# An antibody meets a TfoX domain

The target is a TfoX N-terminal domain-containing protein from Rhodospirillales, possibly just one domain of it. The site spans helical patches, short strands and neighbouring loops. Our binder is an antibody Fv, numbered sequentially along each chain.

Target: MLPSSFVGHVLDLLRPLGGVSARRMFGGYGLYKDGLMFALIAEDILYFKADTATEPSFRSAGMHPFTYRRRGRRTPVVMSYWEASPELFDDAEAMARWAARALDAAGRARKSGPTRPKPAPQNF

Starting design: VH: QVQLKESGPGILQPSQTLSLTCSFSGFSQAIKLGRDSWIRQPSGKGLEWLAHIDLNNEKSYNPSLKSRLKISKDTSNNQVFLKITSVDTADTATYYCVQYPYDYWGQGTSVTVSS VL: DIVLTQSPGSLAVSLGQRATISCRASESVEEGWISRLHWYQQKPGQPPKLLIYRGFNLASGIPDRFSGSGSRTDFTLTINPVEADDVATYYCQQRNETPVTFGAGTKLEIK

Backbone model:
């Protein structure tokens, strides 16, 4: 209920990309296109896949990576998914550009190997 | 940046209806997507959640006050409303509106119920 | 309803020392790997200010001398080192289920 309202709205905003779908994970959702997870949603915040090339842009904007704690572990896992600035929801062209950068980053990660980040997505 | 501002009557008498308005400025679509909540705090005391309303007009109320509370919103004007019927002196508090997930808080509006 | 029990109710700490505040929930405040437990700071005459979200994530603009830890039902806010500006009341809040609930608060003072 909670995530479905926001998730649906994000999917609508990203329709111009075509073929974007959401899959539940970790108390949130992963967003996929062409088998690539390029974004996630947790607690009604959208996060975009980033890499070494794009992370400085997020950091300089004051945005933070998604971080969670695995059961039985003391140290949090910091994922390579960074907050989309709330202002992007008011700027469809900027939103599309950042989504495209996220897809590119996800594509680069797949080319370096087929493996997912060390913690695999799971639902409890 | 998004800013929230509460407005209300300041002072009212027992048995009256308290009407509160939360107005948003500094618009983004994030405001329209957020969950809007009302929280109150009597002077020198803790925080009490009253109600929230989300994007789909789904509402939830504090069960201890549920029969007296009504929350609504006007997304066209970026406002959220709370009504509390049949007020009593126990309803004297500072009232805050809050929007999640970014936890934007208004400055609060003081309400005194006096006889 | 999820009851949040904070301890201690008040705390006096010397400047430069460590302050530790506990929040225990009557049932788990987690869904999946997400802890829906948050920490707020409140100074007189001001609204609460978010310090820590989802158990351990530092809110924007908050110095890293604030930290959160814990899981499921037992959470801790740590302030190290304590500075004069930290004199305030601290609340934990859970949003895992309605009604949304707060702890009773912990007043921090400098001794």
């Amino acid at each position: 209920m909670l995530p479905s309202s926001f998730v649906g709205h994000v999917l609508d905003l990203l329709r111009p990309l075509g073929g974007v779908s959401a899959r539940r994970m970790f108390g949130g959702y992963g967003l996929y296109k062409d088998g690539l997870m390029f974004a996630l949603i947790a607690e009604d915040i959208l996060y975009f896949k980033a890499d070494t090339a794009t992370e400085p842009s997020f950091r300089s904007a004051g945005m933070h990576p998604f971080t969670y704690r695995r059961r039985g572990r003391r140290t949090p896992v910091v994922m390579s998914y960074w907050e989309a600035s709330p202002e992007l929801f008011d700027d469809a062209e900027a939103m599309a550009r950042w989504a495209a950068r996220a897809l590119d980053a996800a594509g680069r990660a797949r080319k370096s190997g087929p493996t997912r980040p060390k913690p695999a997505p799971q639902n409890f | 940046q998004v800013q929230l501002k509460e407005s209300g009557p300041g002072i009212l008498q027992p048995s009256q209806t308290l009407s509160l308005t939360c107005s948003f400025s500094g618009f983004s679509q994030a405001i329209k997507l957020g969950r809007d909540s009302w929280i109150r705090q009597p002077s020198g005391k803790g925080l009490e959640w009253l109600a929230h309303i989300d994007l789909n007009n789904e509402k939830s109320y504090n069960p201890s006050l549920k029969s007296r509370l009504k929350i609504s919103k006007d997304t066209s004007n970026n406002q959220v409303f709370l009504k509390i019927t049949s007020v009593d002196t126990a309803d004297t508090a500072t009232y805050y509106c809050v929007q999640y997930p970014y936890d934007y808080w208004g400055q609060g509006t003081s309400v005194t119920v006096s006889s | 309803d999820i009851v949040l029990t904070q301890s201690p109710g008040s705390l006096a700490v010397s400047l430069g020392q460590r302050a530790t505040i506990s929040c225990r929930a009557s049932e788990s405040v987690e869904e999946g790997w997400i802890s829906r437990l948050h920490w707020y700071q409140q100074k007189p005459g001001q609204p609460p200010k978010l310090l820590i979200y989802r158990g351990f994530n530092l809110a924007s603009g908050i110095p890293d001398r604030f930290s959160g830890s814990g899981s499921r039902t037992d959470f801790t806010l740590t302030i190290n080192p304590v500075e004069a500006d930290d004199v305030a009341t601290y609340y934990c809040q859970q949003r895992n289920e309605t009604p949304v609930t707060f702890g009773a608060g912990t007043k921090l003072e400098i001794k």

Every structure and binding outcome here is computed, with no measurements behind it. Each step modifies the working design, the best so far, and is compared with it.

## The helical patches and the loop edge

Q: Claim: heavy-chain p.Tyr102Ile with light-chain p.Arg54Tyr and p.Phe56Met makes a better binder. Agree or disagree?

A: Disagree; predicted binding is far worse. Originally, Tyr102 in CDR-H3 rests on target Pro86. In CDR-L2, Arg54 meets target Glu43 and hydrogen-bonds to Tyr47, while Phe56 covers the target's Thr67–Arg69 stretch. The variant has no reliable pose, so the culprit is unclear.

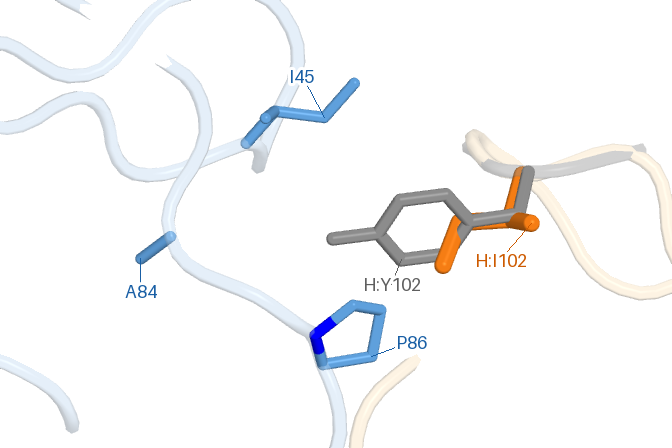
Heavy-chain p.Tyr102Ile overlaid on the earlier pose, with the old side chain gray, the new orange, and target Ile45, Ala84 and Pro86 blue. These views use one predicted model apiece and draw its polar contacts as dashes; the description keeps to bonds found in a majority of the models.

Q: Do heavy-chain p.Ala30Gly and p.Lys32Arg with light-chain p.Asn57Leu sacrifice binding strength?

A: No, predicted strength improves greatly, and all three carry forward. Leu57 settles against target Thr67, which asparagine only grazed, perhaps because leucine suits threonine's methyl group. In CDR-H1, Gly30 gives up alanine's packing on target Pro86, and position 32 still lacks a steady partner. Unchanged heavy-chain Arg35 gains a salt bridge to target Asp44.

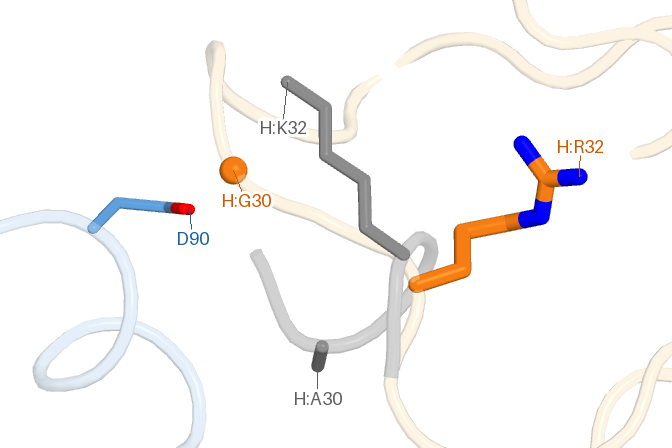
Heavy-chain p.Ala30Gly and p.Lys32Arg near target Asp90, with the old binder overlaid on the new pose.

Q: Do heavy-chain p.Gln29Leu and p.Ile31Tyr with light-chain p.Trp33Phe hurt binding?

A: No, they are predicted to help, and join the working design. Tyr31 lies against target Pro86 and hydrogen-bonds to Glu87, where isoleucine had no steady contact. Leu29 makes a backbone hydrogen bond to target Asp90. In CDR-L1, the smaller Phe33 keeps target Tyr68 and Arg70 but trades Phe26 and Arg71 for the C-terminal tail. Any of these could contribute.

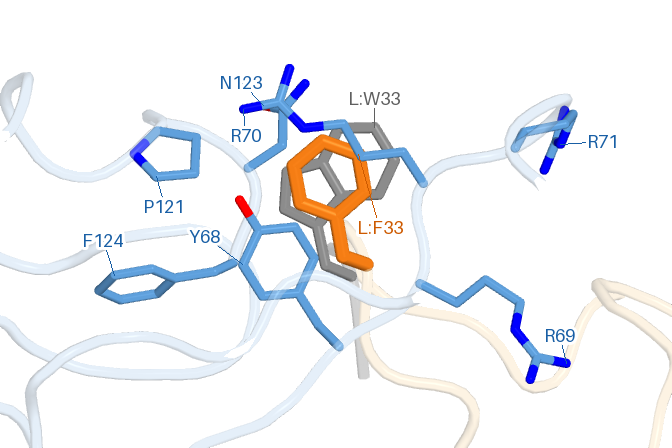
Light-chain p.Trp33Phe among target Tyr68, Arg70, Asn123 and Phe124.

## Around Glu43 and Asp44

Q: Does the binder do better with heavy-chain p.Asn56Ser and light-chain p.Glu30Asp and p.Arg36Lys?

A: No, predicted binding is about the same, so none is kept. Ser56 preserves the hydrogen bond to target Ser5, and Asp30 loses only a glancing contact with target Arg71. Lys36 still touches target Glu43 without arginine's salt bridge, suggesting that bridge is dispensable here.

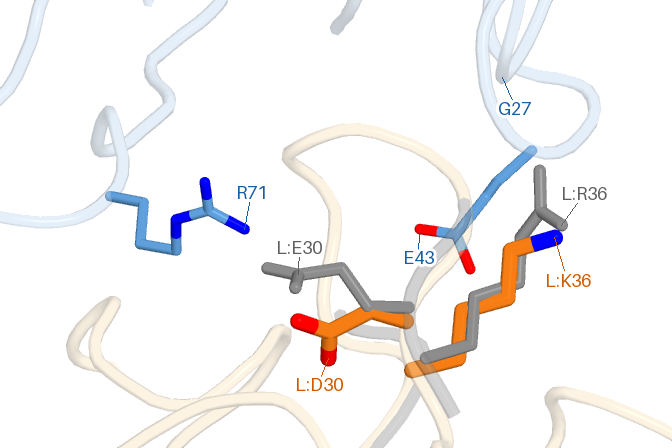
Light-chain p.Arg36Lys and p.Glu30Asp with target Gly27, Glu43 and Arg71.

Q: Claim: heavy-chain p.Asp54Tyr and p.Tyr102Ile with light-chain p.Arg54Pro improve on the working design. Agree or disagree?

A: Disagree; predicted binding is far worse, with no dependable pose. Asp54 had hydrogen-bonded to target Ser5, and Tyr102 covered target Ile45 and Pro86. Proline cannot supply Arg54's hydrogen bond to target Tyr47 and may also distort the loop.

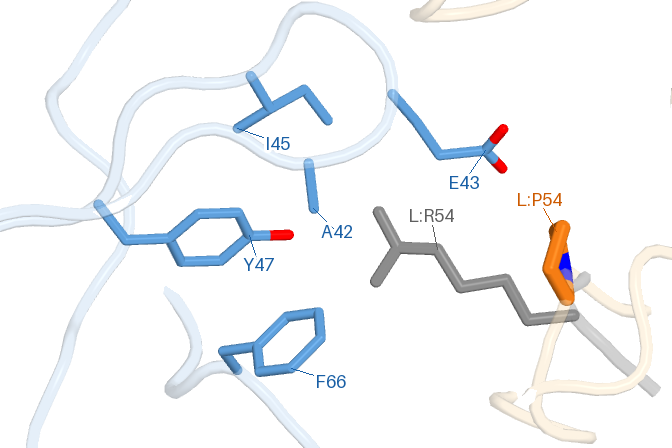
Light-chain p.Arg54Pro overlaid on the earlier pose, near target Glu43 and Tyr47.

Q: Do heavy-chain p.Leu29Gln, p.Tyr31Ile and p.Gly34Lys cost binding strength?

A: Yes, a great deal, by prediction. Gln29 adds packing on target Phe89 and Asp90, and Lys34 reaches target Phe6 and Asp44. However, Ile31 loses the hydrogen bond to target Glu87, and those to target Ser5 from heavy-chain Asn56 and Tyr47 from light-chain Arg54 disappear. Replacing glycine with bulky lysine may shift the fit.

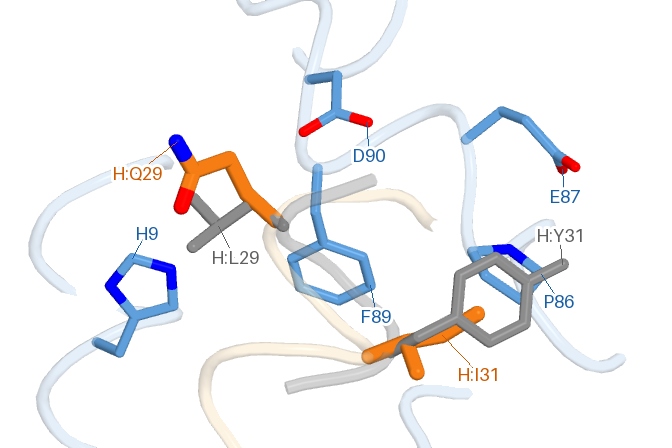
Heavy-chain p.Leu29Gln and p.Tyr31Ile near target Pro86, Glu87, Phe89 and Asp90.

Q: Do heavy-chain p.Gly30Ala and p.Leu33Ala with light-chain p.Arg54Glu harm binding?

A: Yes, predicted binding suffers badly, and no convincing pose emerges. Ala30 restores a starting residue, but Ala33 is probably too short to replace leucine against target Phe6, His9 and Phe89. Glu54 would put a negative charge beside target Glu43.

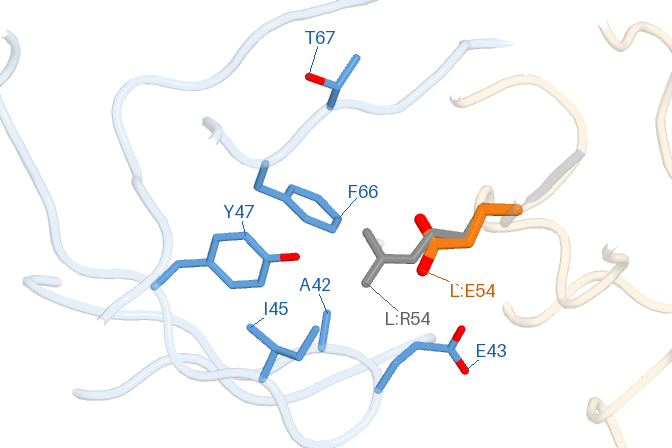
Light-chain p.Arg54Glu overlaid on the earlier pose, beside target Glu43 and Tyr47.

## The heavy-chain loops at His9 and Pro86

Q: Is binding better with heavy-chain p.Tyr31Leu and p.Tyr102Ile plus light-chain p.Arg36Lys?

A: No, it is modelled as far worse. Leu31 exchanges target Pro86 and Glu87 for a backbone hydrogen bond to His9. Ile102 keeps target Pro86 but loses Ile45, perhaps lacking the ring's reach. Lys36 again drops the salt bridge, a loss tolerated in step 4.

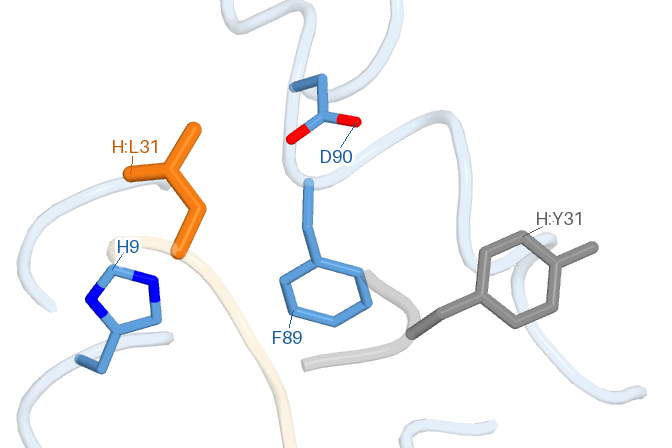
Heavy-chain p.Tyr31Leu near target His9, Phe89 and Asp90, with the old binder overlaid on the new pose.

Q: Claim: heavy-chain p.Leu33Asn with light-chain p.Glu31Asp, p.Arg36Lys and p.Leu57Asn makes a stronger binder. Agree or disagree?

A: Disagree; computed binding is much weaker. Asn33 hydrogen-bonds to the target's Asp44 backbone but leaves His9 and Phe89, plausibly too polar for that ring-lined patch. Asp31 keeps a salt bridge to target Arg24 yet loses Phe26 and Gly27. Lys36 forms no bridge, and Asn57 merely brushes target Thr67.

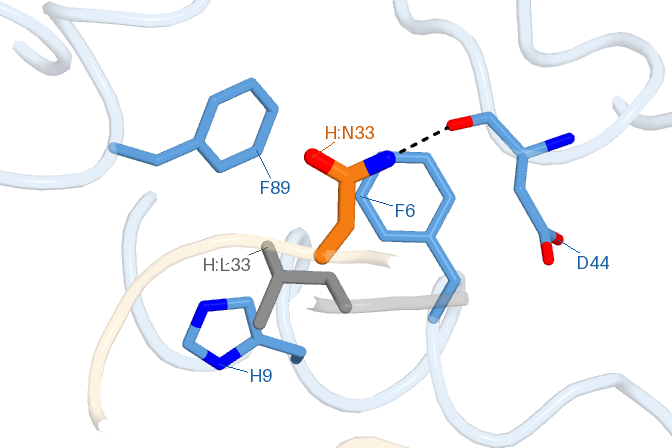
Heavy-chain p.Leu33Asn among target Phe6, His9, Asp44 and Phe89.

Q: Do heavy-chain p.Ser28His, p.Gly30Lys and p.Tyr102Ile with light-chain p.Ile34Val sacrifice strength?

A: Yes, predicted strength falls sharply. His28 loses serine's packing on target Glu87, Lys30 only skims target His9, and Ile102 scarcely reaches target Pro86. The shorter Val34 holds target Phe66 and Phe124 but loses Gly27.

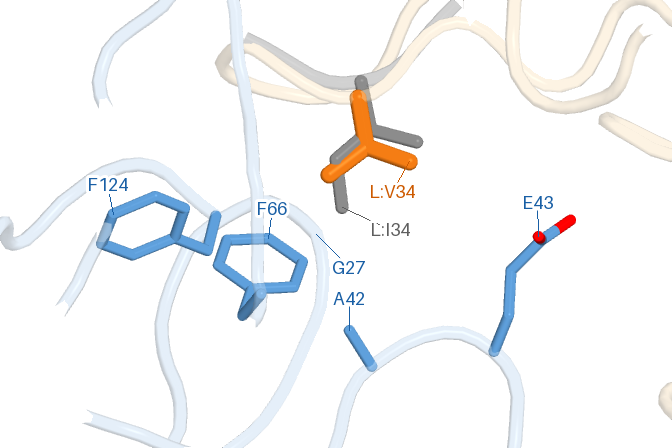
Light-chain p.Ile34Val with target Gly27, Phe66 and Phe124.

## The light-chain loops at Tyr68 and Arg24

Q: Do light-chain p.Gly32Ala, p.Phe33Ser, p.Phe56Tyr and p.Leu57Ser hurt binding?

A: Yes, severely in the prediction, which finds no trustworthy pose. Gly32 had only marginal contacts. The serines remove nonpolar bulk that lay against target Tyr68, Arg70 and Thr67, a plausible cause, though Tyr56's added hydroxyl cannot be judged separately.

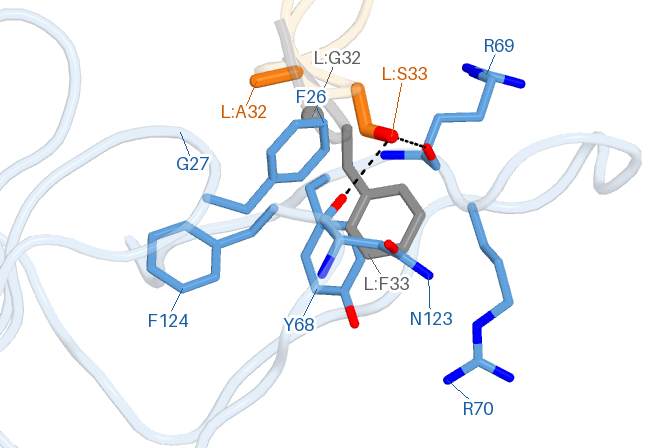
Light-chain p.Phe33Ser and p.Gly32Ala near target Phe26, Tyr68, Arg70 and Phe124.

Q: Does the Fv bind better with heavy-chain p.Tyr102His and light-chain p.Glu31Tyr and p.Arg54Gly?

A: No, it is expected to bind far worse, and its placement is uncertain. Tyr31 cannot reproduce glutamate's salt bridge to target Arg24, and Gly54 has no side chain for target Tyr47. His102 offers target Ile45 and Pro86 a smaller, more polar ring.

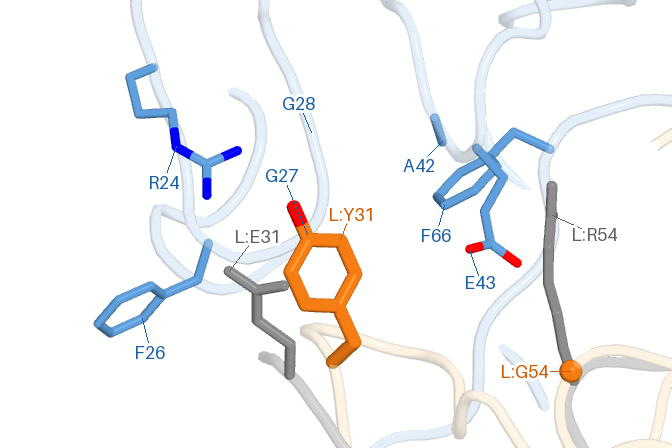
Light-chain p.Glu31Tyr and p.Arg54Gly overlaid on the earlier pose, near target Arg24, Phe26 and Glu43.

## CDR-H1 and the Phe89 patch

Q: Claim: heavy-chain p.Tyr31Leu, p.Gly34Thr, p.Asp36Glu and p.Asn56Ser beat the working design. Agree or disagree?

A: Agree, predicted binding is better, and all four are kept. Leu31 again swaps target Pro86 and Glu87 for His9, and neighbouring Arg32 now packs against target Pro86 and Phe89. Thr34 grazes target Phe6, position 36 stays without steady contact, and Ser56 retains target Ser5. The gain may come from a resettled loop. Leu31 also appeared in step 8, so its companions evidently matter.

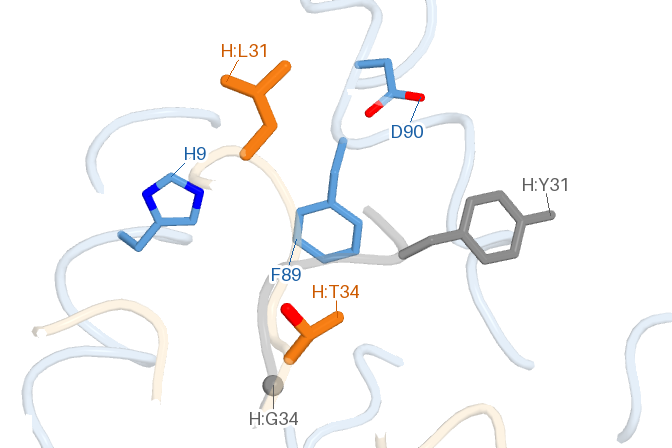
Heavy-chain p.Tyr31Leu and p.Gly34Thr near target His9, Phe89 and Asp90, with the old binder overlaid on the new pose.

Q: Do heavy-chain p.Leu33Asp, p.Arg35Asn and p.Tyr102Asn with light-chain p.Phe33Ile give up binding strength?

A: Yes, the predicted loss is large, leaving no credible pose. Asp33 and Asn102 put polar groups where leucine and tyrosine covered largely nonpolar surface. Asn35 cannot form arginine's salt bridge to target Asp44, and Ile33 removes the ring lying against target Tyr68 and Arg70.

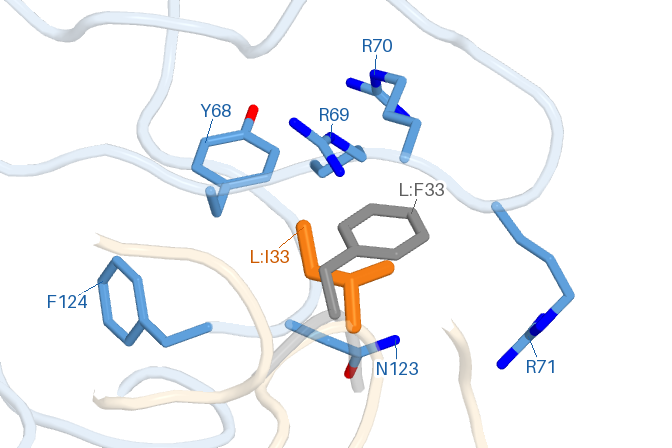
Light-chain p.Phe33Ile overlaid on the earlier pose, near target Tyr68, Arg70 and Phe124.

## What this target wants

The best design comes from step 13 and is predicted to bind far better than the start, with a confidently modelled interface.

Final design: VH: QVQLKESGPGILQPSQTLSLTCSFSGFSLGLRLTRESWIRQPSGKGLEWLAHIDLSNEKSYNPSLKSRLKISKDTSNNQVFLKITSVDTADTATYYCVQYPYDYWGQGTSVTVSS VL: DIVLTQSPGSLAVSLGQRATISCRASESVEEGFISRLHWYQQKPGQPPKLLIYRGFLLASGIPDRFSGSGSRTDFTLTINPVEADDVATYYCQQRNETPVTFGAGTKLEIK

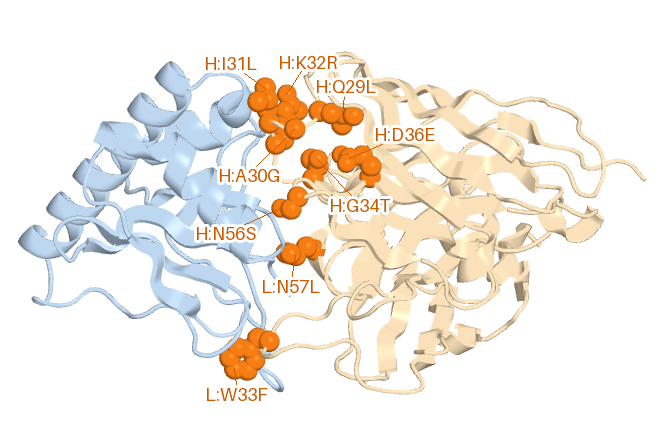
The final complex, with the target pale blue, the binder pale orange and side chains that differ from the start as orange spheres.

On the heavy chain, the predictions favor nonpolar Leu33 against target Phe6, His9, Val10 and Phe89, and aromatic Tyr102 across target Ile45 and Pro86. Arg32 and Arg35 supply positive charge for target Asp90 and Asp44, while serine or asparagine at 56 serves target Ser5.

On the light chain, they favor Arg54 at target Glu43 and Tyr47, with aromatic Phe33 and Phe56 and nonpolar Leu57 along the target's Thr67–Arg70 loop.

They disfavor small or polar replacements for these packing residues, and any replacement tried for heavy-chain Tyr102 or light-chain Arg54. Because substitutions always came in groups, each single-position preference remains an inference.